Side-Chain Swaps in a Minibinder Against a Cupin Domain-Containing Protein

The surface that the binder covered on its target, a cupin domain-containing protein, was built from several loops and the strands beside them. It offered an aromatic and aliphatic patch bordered by histidines, prolines and acidic side chains. The binder was a helical protein of 91 residues that met this surface mainly through its second and third helices. All structures and binding effects described here were predicted by computation, and none is an experimental finding.

Target sequence: MTNQDDVRSIRAALDSFEEHWSPRRLVSVNDYDVKVAKVQGEFTWHSHPDTDELFLVVSGSLVIQLRDGGGGGPVREVTLRPGEVFVVPRGVQHCPRADAETEIVLFEPRGTVNTGDTPSERTAQLRELD

Starting binder sequence: HHFPMTKEEFEEIMEEAEELYEEIEEIIEEHKDKDKELVQYAKQLLWLLEKAMDRLEYLFENGGGDPEQMEAVIEQMREIMKKMEEVLEEQ

Folding the sequences together gives this model.
Amino acid sequence: MTNQDDVRSIRAALDSFEEHWSPRRLVSVNDYDVKVAKVQGEFTWHSHPDTDELFLVVSGSLVIQLRDGGGGGPVREVTLRPGEVFVVPRGVQHCPRADAETEIVLFEPRGTVNTGDTPSERTAQLRELD
Amino acid sequence: HHFPMTKEEFEEIMEEAEELYEEIEEIIEEHKDKDKELVQYAKQLLWLLEKAMDRLEYLFENGGGDPEQMEAVIEQMREIMKKMEEVLEEQ
Repeated sequence: MTNQDDVRSIRAALDSFEEHWSPRRLVSVNDYDVKVAKVQGEFTWHSHPDTDELFLVVSGSLVIQLRDGGGGGPVREVTLRPGEVFVVPRGVQHCPRADAETEIVLFEPRGTVNTGDTPSERTAQLRELD
Repeated sequence: HHFPMTKEEFEEIMEEAEELYEEIEEIIEEHKDKDKELVQYAKQLLWLLEKAMDRLEYLFENGGGDPEQMEAVIEQMREIMKKMEEVLEEQ
């Protein structure tokens, strides 16, 4: 049924896997994918040079540690509870942390294809475009 | 304005990234029940690399974007790959 295929459940998606730090694509909107993930512990410090990043908490609690000023400034924290969202601006170093298992939704830039887009498939696809 | 990278350059960095991705996946599988901190870090690197690869691929296929934008994504991608190489060297 096409309506069933067009409606995706965040809860059902999150319940379909147990792996941490392994995001799964739920839907795509324009240039972005809506992904879901389970996280626990502290993510490595990082930034994205040209995209903002949205975090939405479904369950648990997420603390986003931030360093303004290109990574040299003082660390500040933003805490997200279920139903809350926060956008990390491009270029801002950040480190998400979850003391207990936390379920999140992210908006991340889309890849080139919506099917079969593993790294190896992308590489083979590019070679054949010659 | 012109594209900041050639098709050959794009294919080369994507192939290098794919090789590292697969090697890190092997590390994760080998250590999944033995070293939680290594596995967590490795998974985070895969997450970051996949995002960078997707972003570079999008920019390349959509006219290359701003040259400075593409250079920043390439630099980030190489930084992630360097961290992956460090993980592999430690094993």

Each mutant was compared with the parent sequence, meaning the best design up to that point. Its swaps were carried forward only if it improved on that parent.

1. The mutant with valine in place of Phe10 and phenylalanine in place of Gln44 was predicted to bind far less avidly than the parent sequence. Gln44, in the binder's second helix, had rested against the target's Trp21 and Phe43 and hydrogen-bonded to the backbone of Glu42 and Thr44. Phenylalanine spread over more surface but could not make those bonds, and the binder's Trp47 lost its bond to target Glu108. The ring may have been too bulky, although the swap in the first helix could also have contributed.

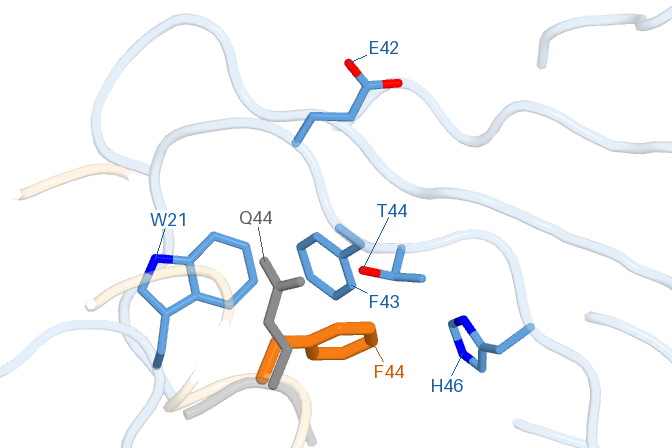
Phenylalanine (orange) in place of binder Gln44 (gray), with the target's Trp21, Glu42, Phe43, Thr44 and His46 in blue. Only one of the repeated predictions is pictured each time, with dashes for its possible hydrogen bonds; the text goes by what most predictions agree on, which may be fewer bonds.

2. Alanine in place of Phe10, glutamate in place of Gln44, valine in place of Ala72 and methionine in place of Lys83 together reduced predicted affinity greatly. Glu44 retained the backbone bond to target Thr44 but lost Glu42 and Trp21; a charge beside aromatic rings was plausibly unwelcome. Val72 met target Pro49 as alanine had, while binder positions 10 and 83 made no lasting contact.

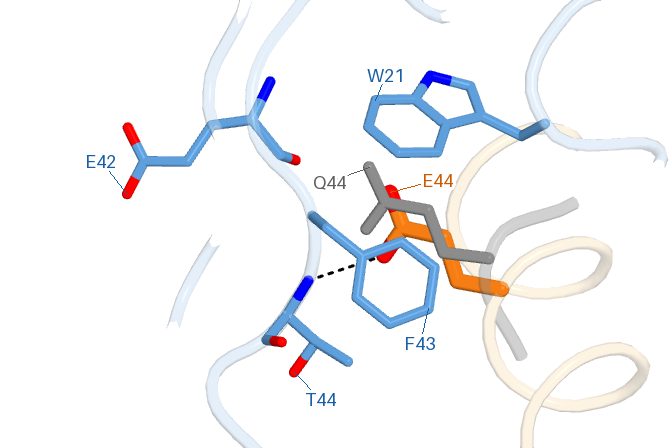
Glutamate in place of binder Gln44, near target Trp21, Glu42, Phe43 and Thr44.

3. With aspartate in place of both Glu11 and Glu57, the binder held the target about as firmly in the model. Position 11 had no persistent contact before or after. The shorter acid at 57 no longer lay against target Thr112 but still hydrogen-bonded to it, so the extra methylene appeared dispensable.

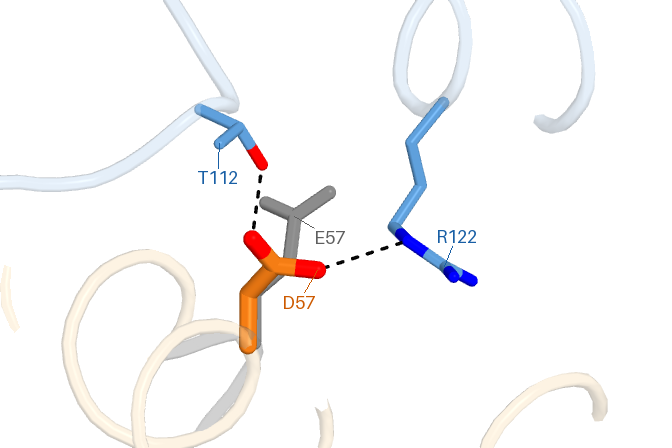
Aspartate in place of binder Glu57, near target Thr112 and Arg122.

4. The mutant with arginine in place of Lys7, tryptophan in place of Glu18, methionine in place of Gln44 and serine in place of Leu48 was expected to bind far less avidly. No reliable bound structure emerged, so new contacts could not be assigned. The swaps had removed both a partner for the target backbone and the leucine covering target Phe43 and His46, which may have undermined the central patch.

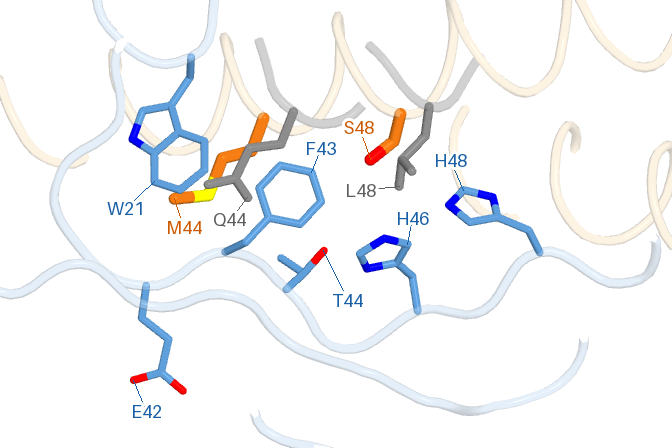
Methionine and serine in place of binder Gln44 and Leu48, near target Trp21, Phe43, Thr44 and His46.

5. Valine in place of Ile28, serine in place of Lys51 and tyrosine in place of Gln76 together enhanced predicted affinity. Lys51 had hydrogen-bonded to target His48 and formed salt bridges with target Glu53 and Glu108; serine made only a hydrogen bond to Glu108. Tyr76, in the third helix, stayed against target Pro49 but gave up a backbone bond to Ser47, and Val28 lay outside the interface. The binder shifted, bringing its Asp54 near target Asp33. These contacts did not readily explain the gain, though a partly buried lysine can be costly to strip of water. This mutant became the parent sequence.

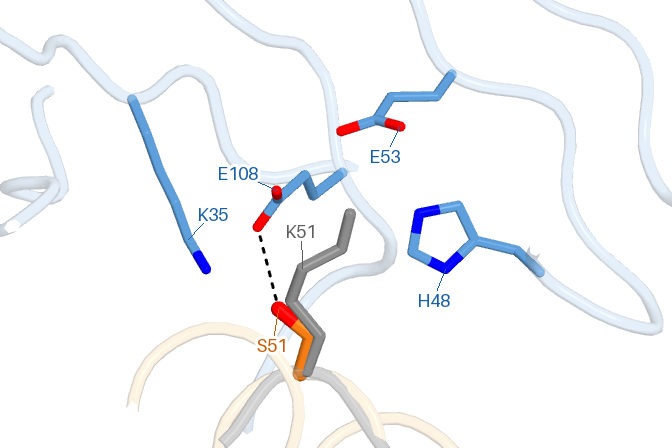
Serine in place of binder Lys51, near target His48, Glu53 and Glu108.

6. With aspartate in place of Glu22, tyrosine in place of Leu48, phenylalanine in place of Arg55 and glutamine in place of Glu57, the binder was predicted to hold the target far less firmly. Tyr48 only grazed target Phe43 and His46, where leucine had fitted closely. Phe55 kept contact with target Pro109 but could not replace arginine's salt bridge to Asp50. Either loss could have mattered; binder positions 22 and 57 contributed little contact before or after.

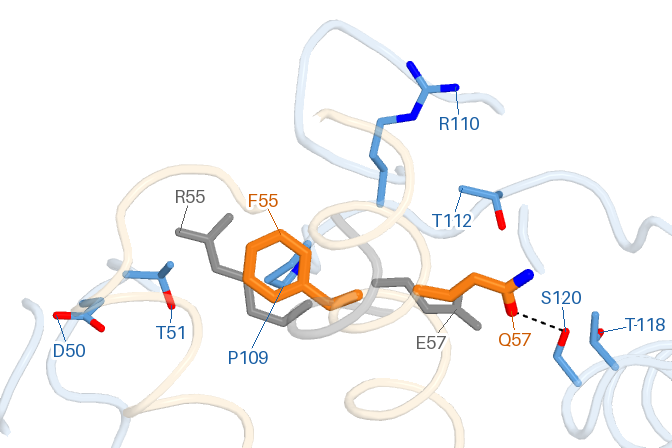
Glutamine and phenylalanine in place of binder Glu57 and Arg55, near target Asp50, Thr51, Pro109 and Thr112.

7. The mutant with aspartate in place of Glu22, isoleucine in place of Trp47 and lysine in place of Met53 was expected to bind far less avidly. Trp47 had spanned the target's Trp21, Pro23, Ala37, Phe43 and Leu106 while hydrogen-bonding to Glu108. Isoleucine, smaller and lacking a donor, reached only Pro23 and Phe43. An underfilled pocket was the likeliest cause, although Lys53 also brought a positive charge near target Arg122.

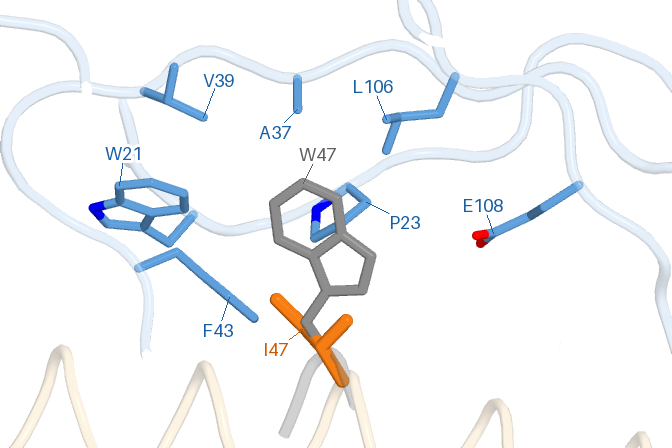
Isoleucine in place of binder Trp47, among target Trp21, Pro23, Ala37, Phe43, Leu106 and Glu108.

8. Aspartate in place of Glu15, lysine in place of Glu18 and methionine in place of Arg55 together reduced predicted affinity. Neither first-helix replacement engaged the target, and the binder moved. Met55 preserved arginine's contacts with target Thr51 and Pro109 but lost the salt bridge to Asp50, suggesting that nonpolar contact alone was insufficient there.

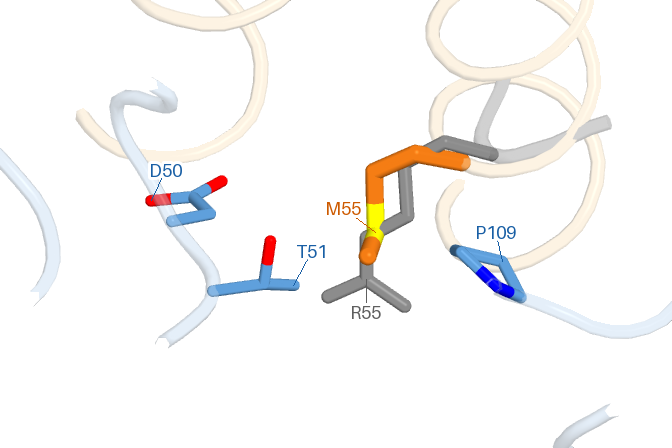
Methionine in place of binder Arg55, near target Asp50, Thr51 and Pro109.

9. With leucine in place of Glu22 and serine in place of Leu59, the modelled binder held the target far less firmly. Position 22 made no regular contact, and Leu59 had only brushed target Asp50, so direct contacts did not explain the loss. The binder settled differently, drawing away from target Thr44, Thr51 and Gly111. Removing Leu59 may have loosened its own helical bundle.

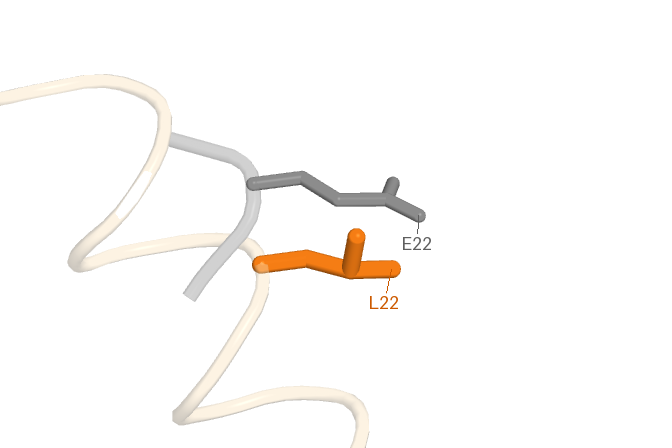
Leucine in place of binder Glu22, with the old binder laid onto the new pose and no target residue close enough to draw.

10. The mutant with arginine in place of Glu18, valine in place of Gln44, and asparagine in place of both Tyr58 and Glu61 was predicted to bind about as avidly as the parent sequence. Val44 lost the backbone hydrogen bonds but stayed against target Trp21, Phe43 and Thr44. Asn58 bonded to the backbone of target Arg110, and Arg18 met target Thr123. Glutamine's bonds therefore seemed replaceable, perhaps because valine fitted compactly or because the new contacts compensated.

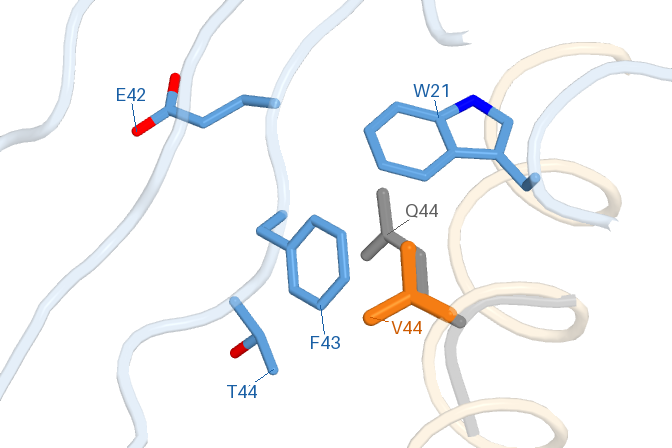
Valine in place of binder Gln44, near target Trp21, Glu42, Phe43 and Thr44.

11. Methionine in place of Glu57, glutamate in place of Gln69 and leucine in place of Ala72 together lowered predicted affinity. Gln69 had hydrogen-bonded to target Asp50, whereas glutamate set one negative charge beside another. That repulsion probably outweighed any benefit from Met57 reaching target Thr123 or Leu72 lying against target Pro49.

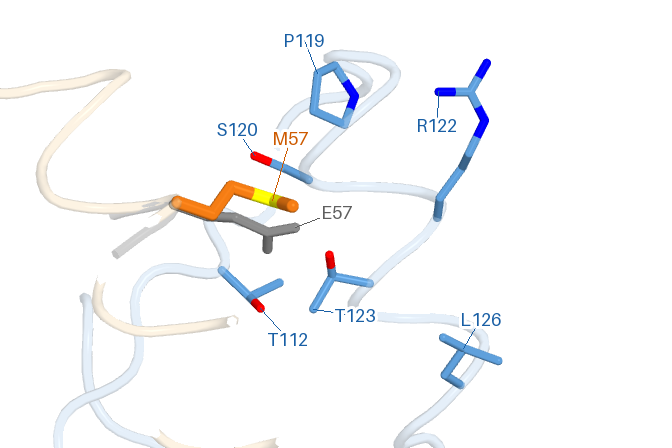
Methionine in place of binder Glu57, near target Thr112, Arg122 and Thr123.

12. With tryptophan in place of both Glu57 and Gln69, and leucine in place of Glu61, the binder was expected to hold the target less firmly. Trp57 covered target Thr112, Arg122, Gln125 and Leu126, and Leu61 reached Leu129. Trp69 lay over target Pro49 and Asp50 without glutamine's hydrogen bond. The binder shifted, and its large new rings may have disturbed the fit despite the added surface.

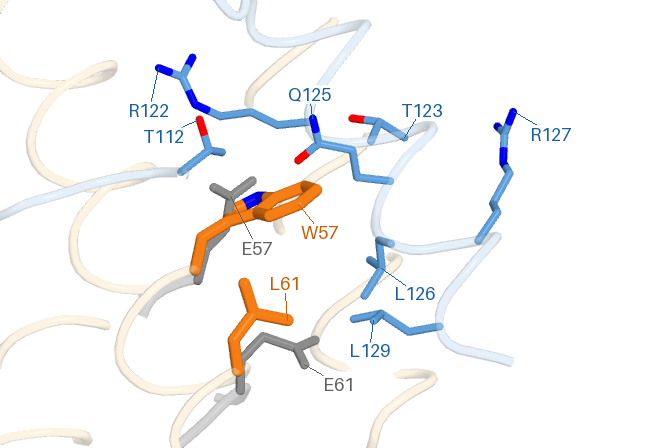
Tryptophan and leucine in place of binder Glu57 and Glu61, near target Thr112, Arg122, Gln125, Leu126 and Leu129.

13. The mutant with arginine in place of Glu11, glutamine in place of Glu18 and phenylalanine in place of Glu57 was predicted to bind much as the parent sequence did. In an altered pose, Arg11 formed a salt bridge with target Asp130, Gln18 bonded to Arg122, and Phe57 lay against Thr112 and Gln125. The target's C-terminal stretch thus seemed to offer little reward, possibly because it was mobile.

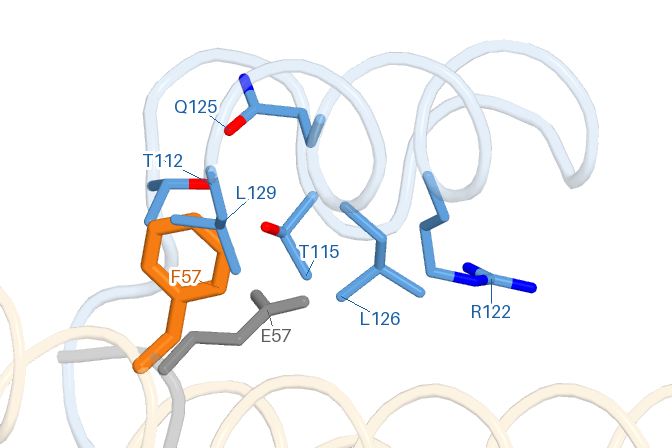
Phenylalanine in place of binder Glu57, near target Thr112, Arg122 and Gln125.

14. Asparagine in place of His1, serine in place of Arg55 and isoleucine in place of Gln69 were together roughly neutral for predicted affinity. Unlike phenylalanine and methionine, serine at 55 preserved a polar link to target Asp50, now a hydrogen bond. Ile69 lost its own bond to Asp50 but remained against it, joined by the binder's Val73. Position 1 stayed clear of the target.

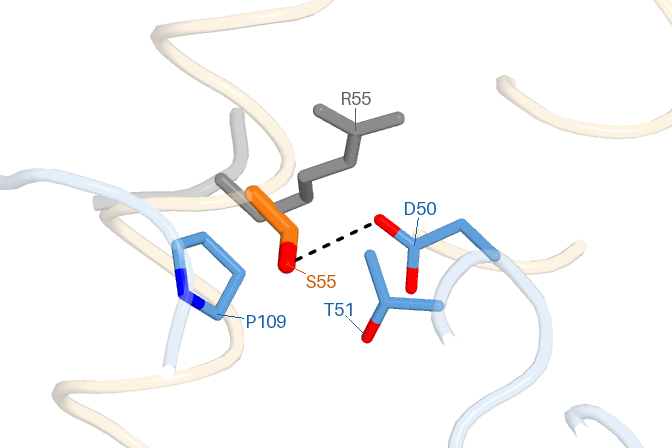
Serine in place of binder Arg55, near target Asp50, Thr51 and Pro109.

15. With phenylalanine in place of Leu48 and tyrosine in place of Gln69, the binder held the target less firmly in the model. Phe48 kept target His46 but lost Phe43, and Tyr69 lay on target Asp50 and Thr51 without a hydrogen bond. As the binder moved, its Trp47 left target Ala37. Both positions had now fared poorly with aromatic rings, though always alongside other swaps.

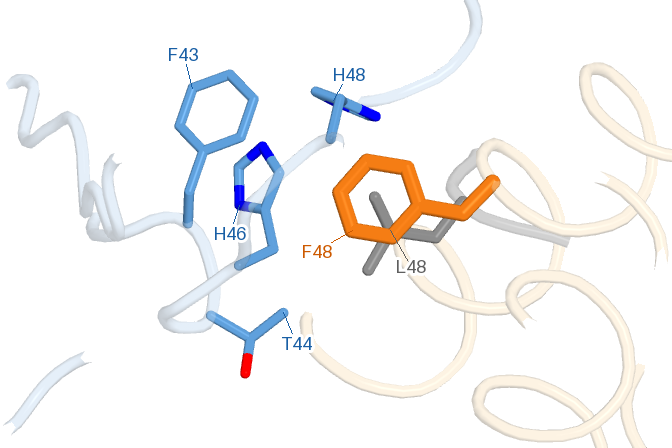
Phenylalanine in place of binder Leu48, near target Phe43, Thr44, His46 and His48.

16. The mutant with valine in place of Glu11 and serine in place of Gln44 was expected to bind far less avidly. Ser44 touched only target Phe43, losing Trp21 and both backbone bonds, and was probably too small for the site. The binder shifted, and new first-helix contacts, including Val11 against target Arg127, did not make up the loss.

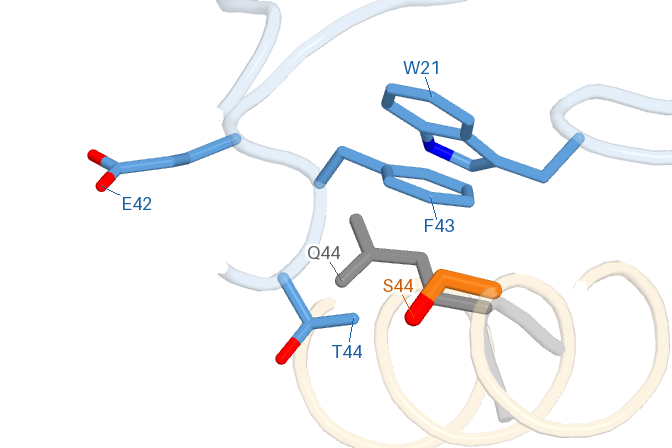
Serine in place of binder Gln44, near target Trp21, Glu42, Phe43 and Thr44.

17. Aspartate in place of Gln40 and asparagine in place of Asp54 together enhanced predicted affinity. Asp40 stayed against target Trp21 but lost glutamine's hydrogen bonds to that residue and to the Glu42 backbone. Asn54 removed the negative charge near target Asp33 and rested on Arg110 as well as Gly111. The binder moved, and its Ser51 let go of target Glu108. Relief of repulsion was a plausible benefit, although several weaker mutants had also escaped that charge pairing. This mutant became the parent sequence.

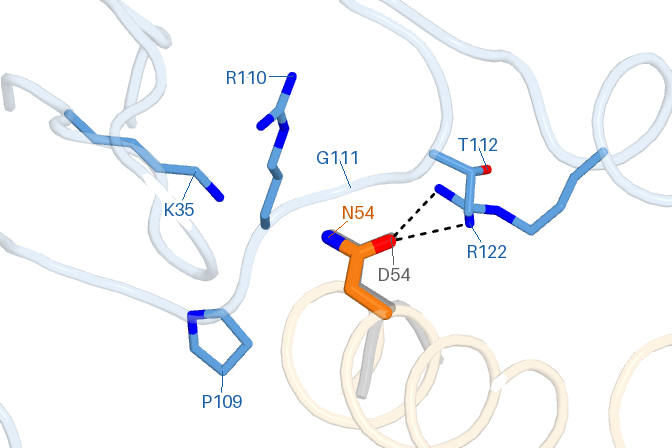
Asparagine in place of binder Asp54, near target Arg110, Gly111 and Thr112.

18. With asparagine in place of Lys43, isoleucine in place of Gln69, tyrosine in place of Val73 and glutamine in place of Tyr76, the binder was predicted to hold the target more firmly. Asn43 kept lysine's contacts with target Trp21 and the His20 backbone. Ile69 lay against target Pro49 and Asp50. Tyr73 covered the same pair, which valine had scarcely reached, and supplied a hydrogen bond to Asp50 as position 69 gave one up. The restored Gln76 bonded to both the backbone and side chain of target Ser47. In the adjusted pose, the binder's Lys36 and Gln44 gained bonds to target His20 and Thr44, respectively. A closer fit around the Pro49 loop probably helped, and all four swaps were kept.

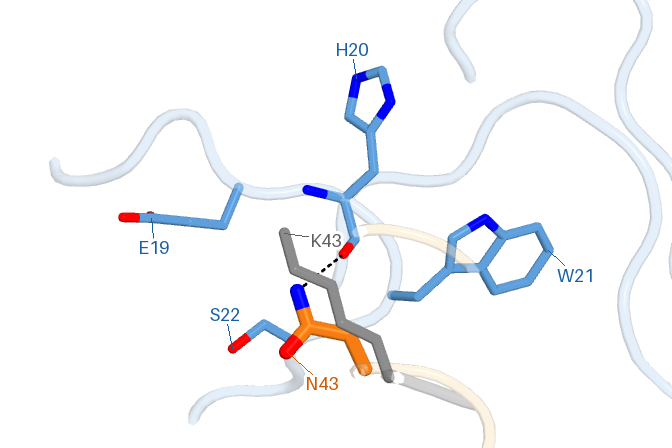
Asparagine in place of binder Lys43, near target Glu19, His20, Trp21 and Ser22.

Mutant 18 was the best design overall, with a confidently modelled interface and predicted binding far better than that of the start. It differed from the starting binder by Val28, Asp40, Asn43, Ser51, Asn54, Ile69 and Tyr73.

Final binder sequence: HHFPMTKEEFEEIMEEAEELYEEIEEIVEEHKDKDKELVDYANQLLWLLESAMNRLEYLFENGGGDPEIMEAYIEQMREIMKKMEEVLEEQ

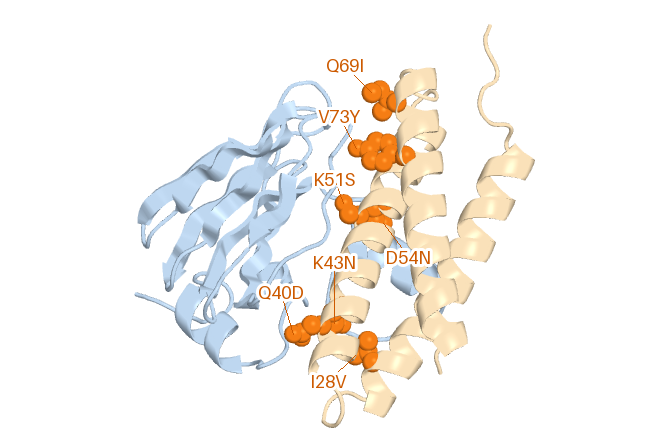
The final complex, with the target pale blue, the binder pale orange and the side chains that differ from the start as orange spheres.

Because every mutant combined swaps, the preferences of single positions remained inferences. At the centre, the predictions favored binder Trp47, filling the target's hydrophobic pocket and bonding to Glu108, flanked by Leu48 on target Phe43 and His46. Binder position 44 suited a medium-sized, uncharged side chain that reached target Trp21, with glutamine retained and valine tolerated.

Around the target's Ser47, Pro49 and Asp50, they favored hydrogen-bond donors at binder positions 55, 73 and 76, with isoleucine at 69. Small, neutral polar residues suited binder positions 51 and 54, and Asp40 and Asn43 were accommodated beside target Trp21. The predictions argued against shrinking binder Trp47 or Leu59, aromatic rings at 44, 48 or 69, serine or glutamate at 44, nonpolar residues at 55, and negative charge facing target Asp33 or Asp50. Extra contact with the target's C-terminal stretch brought no predicted gain.